# Antibody Fv changes against an MqsR family toxin

The target is a type II toxin-antitoxin system MqsR family toxin from Collinsella.

Target sequence: MNRTKLRPTYSLDEAKSLACSGKMIVNGRVRRHLMNQFGYLDIDHFLADLFDYLKPDDFRKSIALDMDGPLHDVYADVYVCRDFECEDWYVKFSIDSEGNAHLNVLSANIDGYIH

Starting Fv, numbered sequentially along each chain: VH: EVQLQQSGPELVKPGASVKMSCKASGYTFTRYGMHWVKQKPGQGLEWIGYINPSNGESKYNEKFKGKATLTSDKSSSTAYMELSSLTSEDSAVYYCARLGLRSYWGQGTLVTVSA VL: DIVMTQSPATLSVTPGDRVSLSCRASQSVGTNLHWYRQKSHESPRLLIKYASRRMSGIPSRFSGSGSGSDFTLSINSVEPEDVGVYYCQNFFITSTTFGSGTKLEIK

Modelled complex:
Amino acid sequence: MNRTKLRPTYSLDEAKSLACSGKMIVNGRVRRHLMNQFGYLDIDHFLADLFDYLKPDDFRKSIALDMDGPLHDVYADVYVCRDFECEDWYVKFSIDSEGNAHLNVLSANIDGYIH
Amino acid sequence: EVQLQQSGPELVKPGASVKMSCKASGYTFTRYGMHWVKQKPGQGLEWIGYINPSNGESKYNEKFKGKATLTSDKSSSTAYMELSSLTSEDSAVYYCARLGLRSYWGQGTLVTVSA
Amino acid sequence: DIVMTQSPATLSVTPGDRVSLSCRASQSVGTNLHWYRQKSHESPRLLIKYASRRMSGIPSRFSGSGSGSDFTLSINSVEPEDVGVYYCQNFFITSTTFGSGTKLEIK
Repeated sequence: MNRTKLRPTYSLDEAKSLACSGKMIVNGRVRRHLMNQFGYLDIDHFLADLFDYLKPDDFRKSIALDMDGPLHDVYADVYVCRDFECEDWYVKFSIDSEGNAHLNVLSANIDGYIH
Repeated sequence: EVQLQQSGPELVKPGASVKMSCKASGYTFTRYGMHWVKQKPGQGLEWIGYINPSNGESKYNEKFKGKATLTSDKSSSTAYMELSSLTSEDSAVYYCARLGLRSYWGQGTLVTVSA
Repeated sequence: DIVMTQSPATLSVTPGDRVSLSCRASQSVGTNLHWYRQKSHESPRLLIKYASRRMSGIPSRFSGSGSGSDFTLSINSVEPEDVGVYYCQNFFITSTTFGSGTKLEIK
């Protein structure tokens, strides 16, 4: 059971800045899924556009990442991006600000998609 | 508006080769793969292969290896397919298509192989 | 390779009928299954993506269902303009497969 907050953990503006400046780390499963299932060849550009399109009102929740041991207080923010590429997009990310800040893209999929 | 404009019909003799084109507009050509599909008269759709315009990498249905060759030109946003050693079995409509989360098809190129 | 088998091959109906078109995959594709309609002398048109997601501009009488290996396209009340051949498709960027097709015609 993961703790949930109804307010963002991370600045959306910072997330947008990191996305557009090439400071994203994209989960490999996310990258493969966007390419293989949806046909996008330039995943970094696609995600930069998706993050640029996010609005504050797209925020849904912030959830604790349940990991073994000390990372139980690390949160990820969940947005549902409305009407991007004619679909609603579920996006989950965290920001790691230690050293060189980067955006961790943990999920990106059309909203309600089931494998 | 995404458009795929294909070259006109071809009447060719057995044993010859034919090269057809598919000009893309309304999107960034190198961000999506280009697919080719065969349809014989009165028959179903058969996938030929795909090309990645950003790096020229292609993949083929095994049935079409040695028959079809896919190329592209980034500067003109144009994909090409060449069919070699034509026989009557190659008489068909050939489509180019951008496939994925959204689908866009050319109007088709009719190839007629006749002695 | 995934084989997509559609049934029936031909479906003859009266306008207003409710119809169901079947697509069976030789192995599970999750929900990565799409439906096209091709009218005579036209390019195929995507109707339903990812098993159940209707494309913009497609009438609400069209719906899709299923997951895994068995999928259905339903037309709640067939109209004369629905005549054509319907194809299911499993899409991967490096390998895509079309089903055998179902021809829908008016009696």

All structures and effects here are computed, so each outcome reflects a prediction rather than an experiment.

## Mutant 1

The change is light-chain I to L at position 93, in CDR-L3. The isoleucine lies against target M35, N36, G39 and L41, with a backbone hydrogen bond to N36. Predicted affinity rises, and this mutant becomes the template. Leucine keeps all of these contacts except G39. Since nothing new is touched, the gain may come from a better fit of its differently branched side chain.

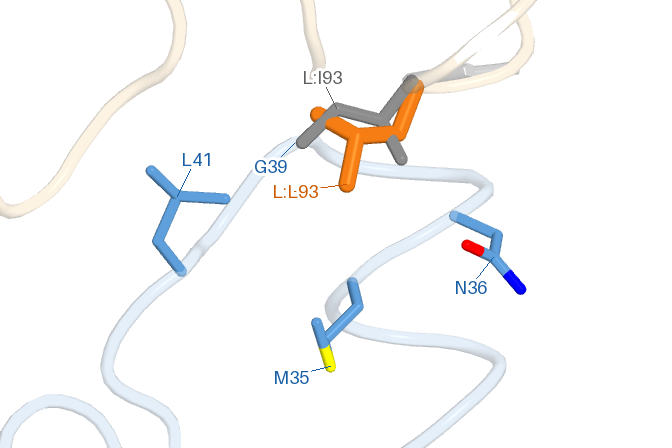
Light-chain I (gray) to L (orange) at position 93, with target M35, N36, G39 and L41 in blue. The close-ups each come from a single predicted structure, whose polar contacts are dashed; the text follows the consensus of the predictions, so the two can differ.

## Mutant 2

Heavy-chain L to R at position 101 alters CDR-H3. The leucine sits among target F38, E87, W89 and I110, bonding backbone to backbone with F38. Predicted affinity falls sharply. Arginine holds on to F38 and forms a salt bridge and hydrogen bond with target E85, but leaves E87, W89 and I110. The polar gains apparently cannot replace the hydrophobic packing.

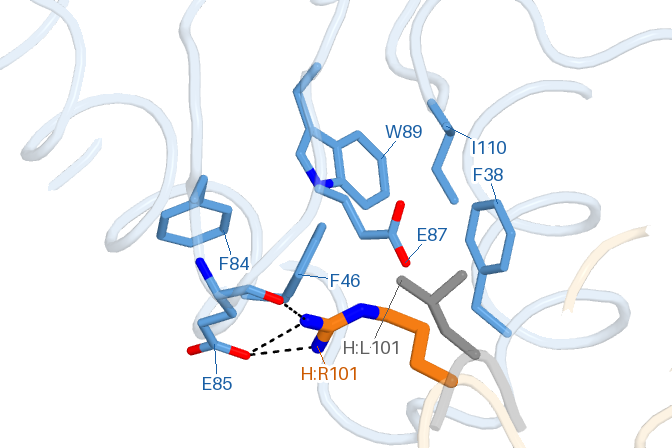
Heavy-chain L to R at position 101, with target F38, E85, E87, W89 and I110.

## Mutant 3

Light-chain L to H at position 93 replaces the leucine touching target M35, N36 and L41. This is predicted to destabilize the complex greatly. Histidine keeps the same partners and backbone bond, while light-chain T31 loses its packing against target I114. A polar ring is probably a poor match for the greasy methionine and leucine side chains.

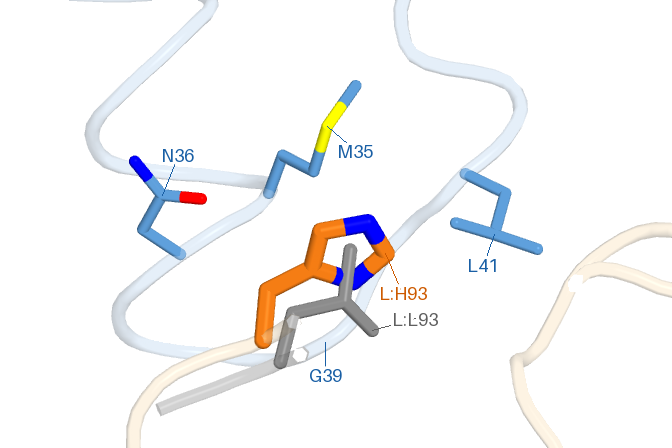
Light-chain L to H at position 93, with target M35, N36, G39 and L41.

## Mutant 4

In CDR-L2, the change is light-chain Y to F at position 50. The tyrosine contacts target F38 and Y113 and hydrogen-bonds to the Q37 backbone. Predicted affinity is essentially unchanged, and the template keeps tyrosine. Phenylalanine loses the bond but touches target I110 as well as both aromatics, and light-chain T31 stops packing against target I114. The hydroxyl seems dispensable.

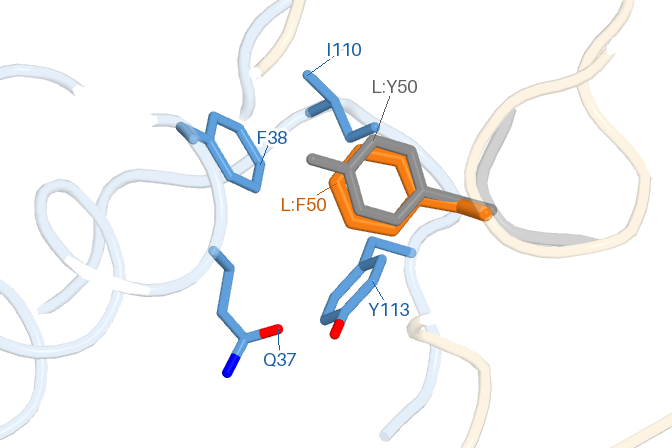
Light-chain Y to F at position 50, with target Q37, F38, I110 and Y113.

## Mutant 5

This mutant pairs heavy-chain R to K at position 31, in CDR-H1, with light-chain K to S at position 49, in the framework. The arginine hydrogen-bonds to target H45 and the L41 backbone, while light-chain K49 forms a salt bridge with target E87. The predicted effect is strongly negative.

Heavy-chain K31 trades the H45 bond for a salt bridge to target D49. The serine makes no stable contact, although heavy-chain R102 picks up target E87. Light-chain N32 also loses its bond to target Q37. These lost polar links may explain the drop, but neither change is tested alone.

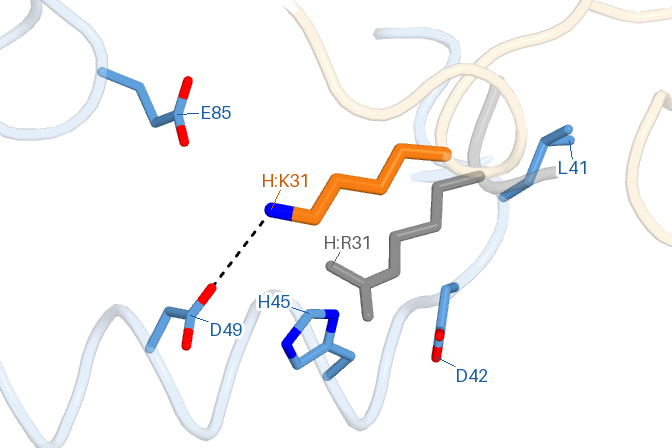
Heavy-chain R to K at position 31, with target L41, D42, H45 and D49.

## Mutant 6

Light-chain F to H at position 91 replaces a CDR-L3 ring resting on target Q37 and G39. Predicted affinity decreases steeply. Histidine only grazes target N36, and light-chain T31 and F92 lose their contacts with target I114 and N36, respectively. The phenyl ring may help seat the surrounding loops.

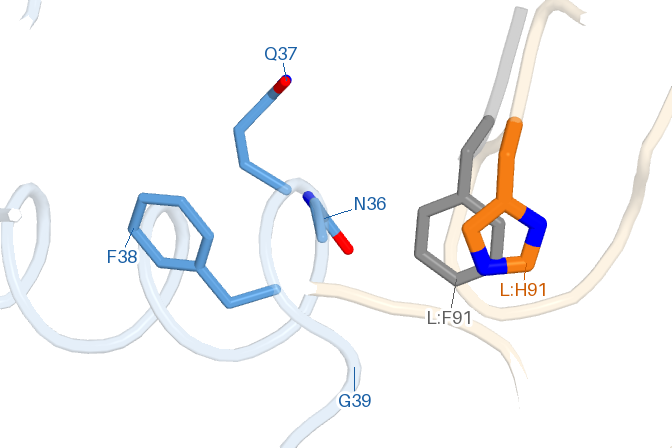
Light-chain F to H at position 91, with target N36, Q37, F38 and G39.

## Mutant 7

Heavy-chain L to S at position 101 comes with light-chain F to N at position 92. The leucine contacts target F38, E87, W89 and I110, and the CDR-L3 phenylalanine covers target N36. Together the changes are predicted to destabilize the complex severely. Serine keeps F38 and hydrogen-bonds to target Y40 but misses the other partners, while asparagine just brushes target N36 and Q37. Lost packing at either site could be responsible.

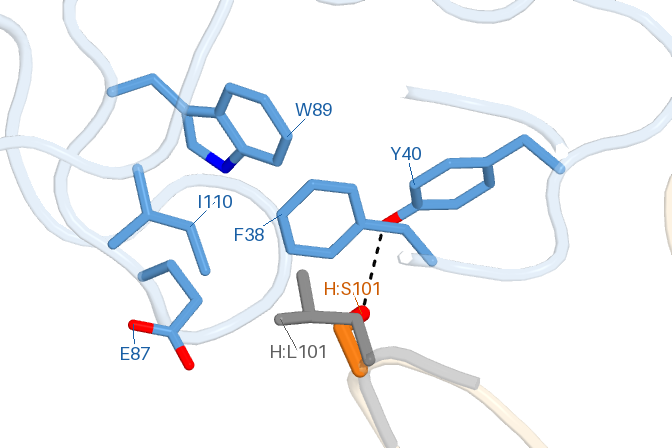
Heavy-chain L to S at position 101, with target F38, Y40, E87, W89 and I110.

## Mutant 8

Heavy-chain G to V at position 33 adds a side chain in CDR-H1, where glycine has only marginal contact with target G39 and L41. Predicted affinity falls a long way. Valine packs against L41, but light-chain contacts with target Q37, D111 and I114 are lost. Its bulk may nudge the light chain out of place.

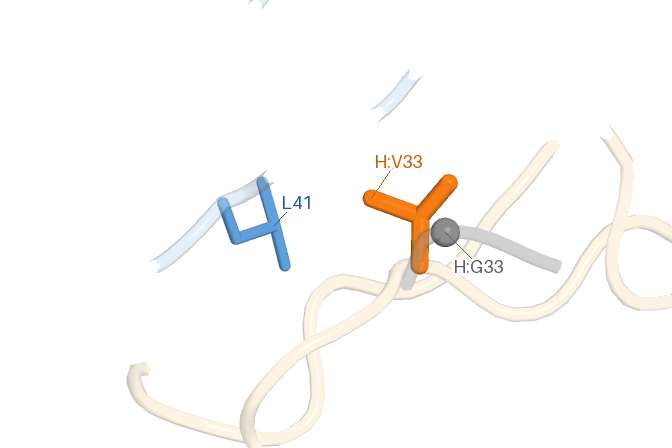
Heavy-chain G to V at position 33, with target L41.

## Mutant 9

Next is heavy-chain G to Y at position 100, where CDR-H3 skims target F38 and G39. The predicted effect is large and negative. The complex has no reliable modelled arrangement, so contacts cannot explain the result. The loop may lack room for a ring or need glycine's backbone freedom.

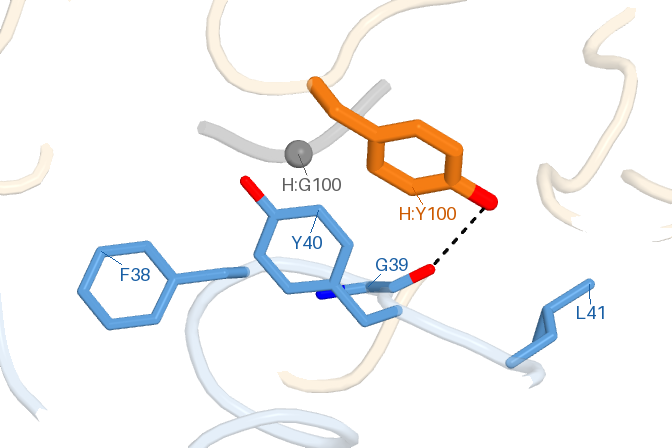
Heavy-chain G to Y at position 100, with target F38, G39, Y40 and L41.

## Mutant 10

Heavy-chain L to P at position 101 is combined with light-chain F to N at position 92. The leucine occupies the patch around target F38, and the phenylalanine touches target N36. Predicted affinity decreases sharply. Proline contacts only F38 and loses the backbone bond, consistent with its missing amide hydrogen. Asparagine again makes little contact. New light-chain contacts with target F38 and I114 evidently do not compensate, though the cost cannot be split between the changes.

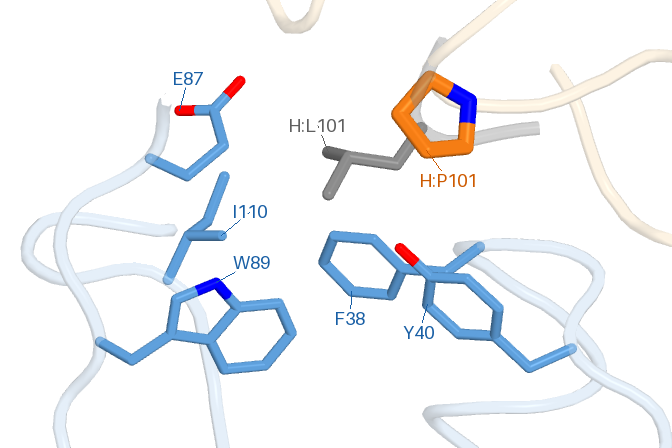
Heavy-chain L to P at position 101, with target F38, Y40, E87, W89 and I110.

## Mutant 11

Heavy-chain G to L at position 100 replaces the glycine lying lightly against target F38 and G39. It is predicted to destabilize the complex substantially. Leucine packs against both, but the binding pose shifts. CDR-H1 gains different contacts, while heavy-chain L101 loses its backbone bond to target F38, and heavy-chain Y32 and N52 leave target Y40 and L41. As with tyrosine, a large side chain seems hard to accommodate.

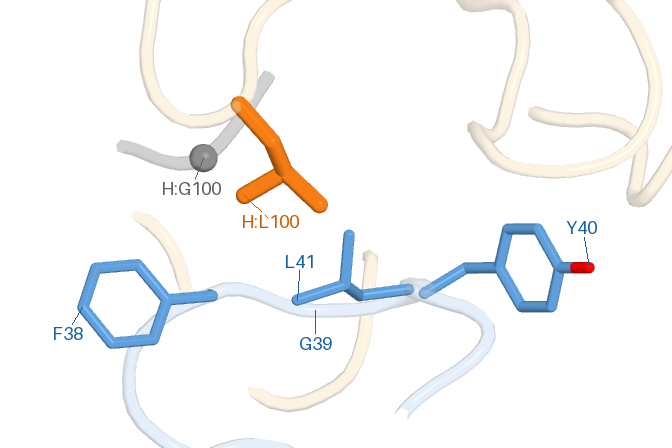
Heavy-chain G to L at position 100, with target F38, G39, Y40 and L41.

## Mutant 12

Here the heavy chain carries Y to L at position 32 and P to V at position 53. The CDR-H1 tyrosine rests against target Y40, and the CDR-H2 proline scarcely reaches target L41. Predicted affinity falls steeply. Leucine touches target G39 and Y40, and valine stays peripheral. Heavy-chain R31 moves from target H45 toward Y40, F46 and D49, and light-chain T31 loses its bond to target I114. Either change could be reshaping the loops.

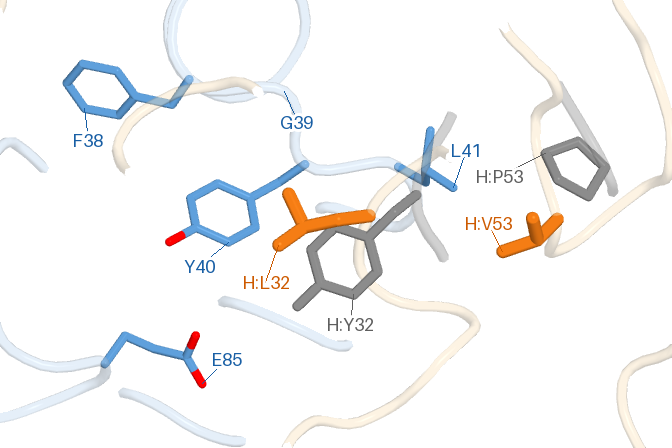
Heavy-chain Y to L at position 32 and P to V at position 53, with target G39, Y40 and L41.

## Mutant 13

The changes are heavy-chain R to H at position 31 and light-chain N to F at position 32. The arginine bonds to target H45 and the L41 backbone, and the CDR-L1 asparagine to target Q37. The predicted effect is strongly negative. No dependable pose emerges, leaving the cause uncertain, although phenylalanine cannot reproduce asparagine's side-chain hydrogen bonding.

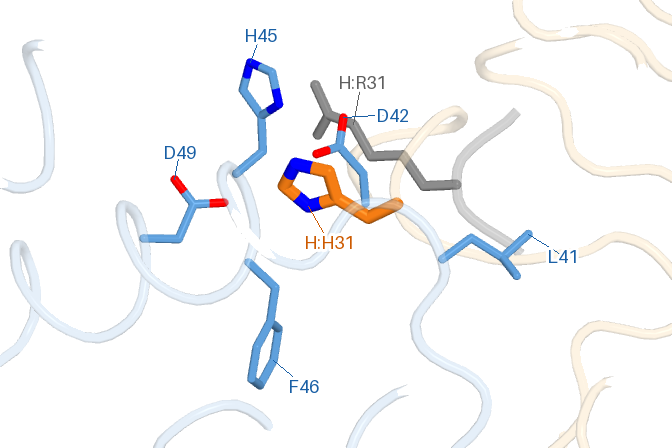
Heavy-chain R to H at position 31, with target L41, D42, H45, F46 and D49.

## Mutant 14

Heavy-chain G to S at position 33 accompanies light-chain G to R at position 30, in CDR-L1. The first glycine grazes target G39 and L41, the second target H115. Predicted affinity decreases. Serine packs against L41, and arginine still hardly meets H115. Heavy-chain L101 gains target Y40, while light-chain T31 loses packing against target I114. The result fits crowding at position 33, as with valine, but the arginine may contribute.

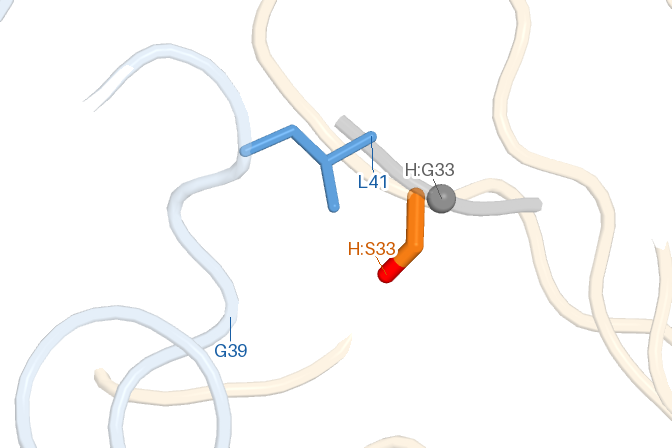
Heavy-chain G to S at position 33, with target G39 and L41.

## Mutant 15

Heavy-chain L to W at position 101 enlarges the residue touching target F38, E87, W89 and I110. Predicted affinity falls greatly. Tryptophan keeps the backbone bond, reaches target Y113 and hydrogen-bonds to E87, but loses W89. Light-chain R53 also lets go of target I110 and D111. The ring is probably too large to fit without displacing its neighbors.

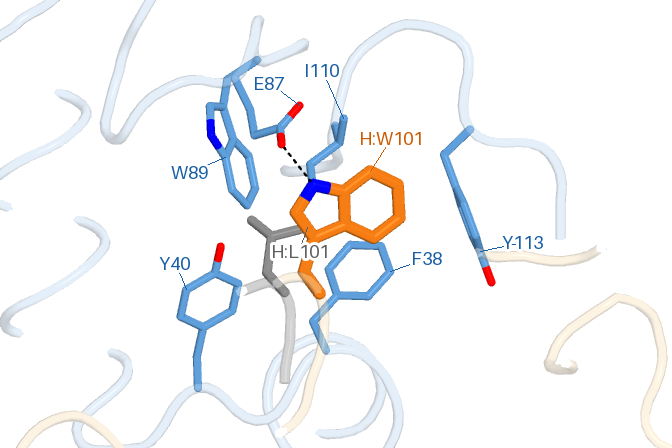
Heavy-chain L to W at position 101, with target F38, E87, W89, I110 and Y113.

## Mutant 16

The light chain takes T to S at position 31 and Y to V at position 50. The CDR-L1 threonine touches target I114 and bonds to its backbone. The tyrosine contacts target F38 and Y113 and bonds to the Q37 backbone. Predicted affinity increases, and both changes enter the template.

Serine keeps the I114 bond without the packing. Valine gives up Q37 and F38 and sits against target I110 and Y113, while heavy-chain L101 no longer touches target E87. A compact hydrophobic group may suit this surface, but the gain belongs to the pair, since neither change is isolated.

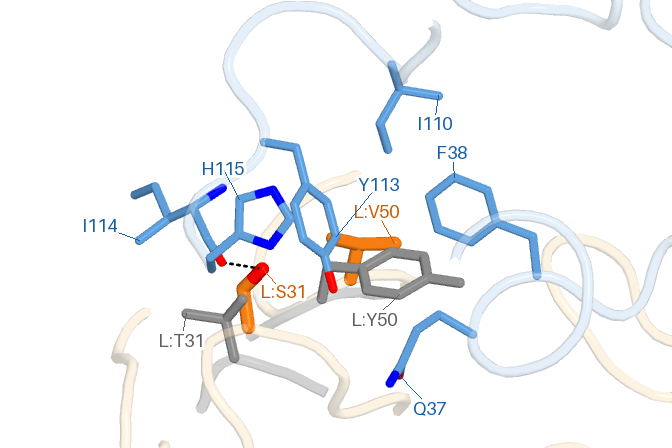
Light-chain Y to V at position 50 and T to S at position 31, with target Q37, F38, I110, Y113 and I114.

## Mutant 17

Light-chain V to R at position 50 replaces the valine against target I110 and Y113. The predicted effect is negative. Arginine instead bonds to target Q37 and touches F38, and light-chain S31 loses its bond to target I114. A long, charged side chain probably suits this hydrophobic surface less well.

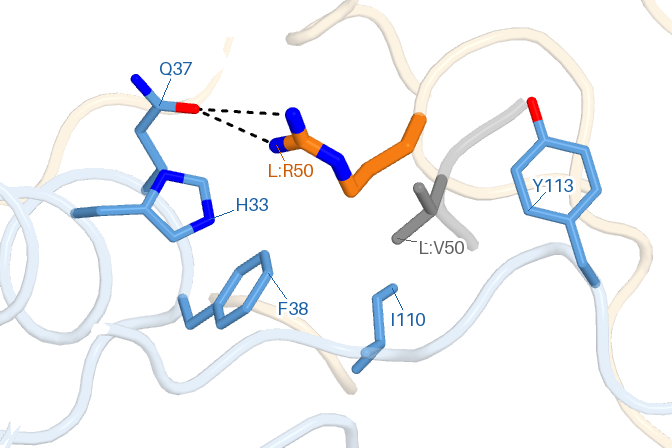
Light-chain V to R at position 50, with target Q37, F38, I110 and Y113.

## Mutant 18

In CDR-L3, light-chain F to L at position 91 joins F to S at position 92. The first ring contacts target Q37 and G39, the second N36. The pair is predicted to destabilize the complex. Both new residues make only glancing contact, and light-chain L93 loses its backbone bond to target N36 and its packing against L41. One or both rings likely help position the loop.

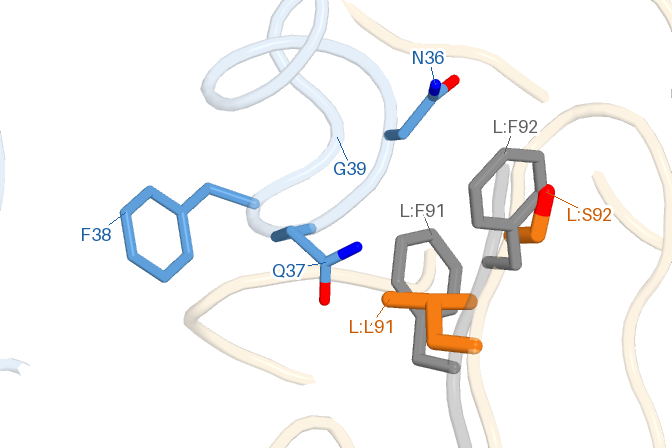
Light-chain F to L at position 91 and F to S at position 92, with target N36, Q37, F38 and G39.

## The final design

The best design overall is mutant 16, with light-chain T to S at position 31, Y to V at position 50 and I to L at position 93. Predicted affinity rises relative to the start, and the interface is modelled with confidence.

Final sequence: VH: EVQLQQSGPELVKPGASVKMSCKASGYTFTRYGMHWVKQKPGQGLEWIGYINPSNGESKYNEKFKGKATLTSDKSSSTAYMELSSLTSEDSAVYYCARLGLRSYWGQGTLVTVSA VL: DIVMTQSPATLSVTPGDRVSLSCRASQSVGSNLHWYRQKSHESPRLLIKVASRRMSGIPSRFSGSGSGSDFTLSINSVEPEDVGVYYCQNFFLTSTTFGSGTKLEIK

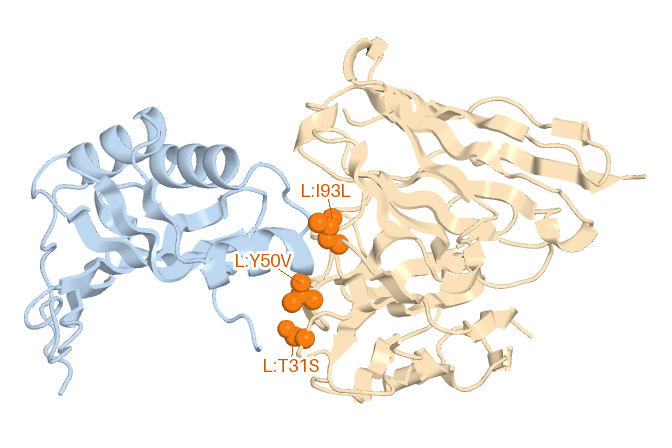
The final complex, with the target pale blue, the binder pale orange and side chains that differ from the start as orange spheres.

## What this target wants

The predictions favor medium-sized aliphatic residues at the hydrophobic patches. Heavy-chain L101 meets target F38, W89 and I110, and light-chain L93 meets target M35, N36 and L41, each adding a backbone hydrogen bond. Light-chain position 50 accepts tyrosine or phenylalanine, and does best as valine paired with light-chain S31.

Around these, the predictions favor keeping the ring of light-chain F91 against target Q37 and G39. Combined changes give less direct support for the aromatic light-chain F92 and heavy-chain Y32. The same goes for the polar links from heavy-chain R31 to target H45, and from light-chain N32 and K49 to target Q37 and E87.

They argue against charged or oversized residues at heavy-chain 101, and probably serine or proline too. Histidine at light-chain 91 or 93 and arginine at light-chain 50 are also disfavored. Heavy-chain G33 and G100 appear best left as glycine, because added contacts there come with losses elsewhere in the interface.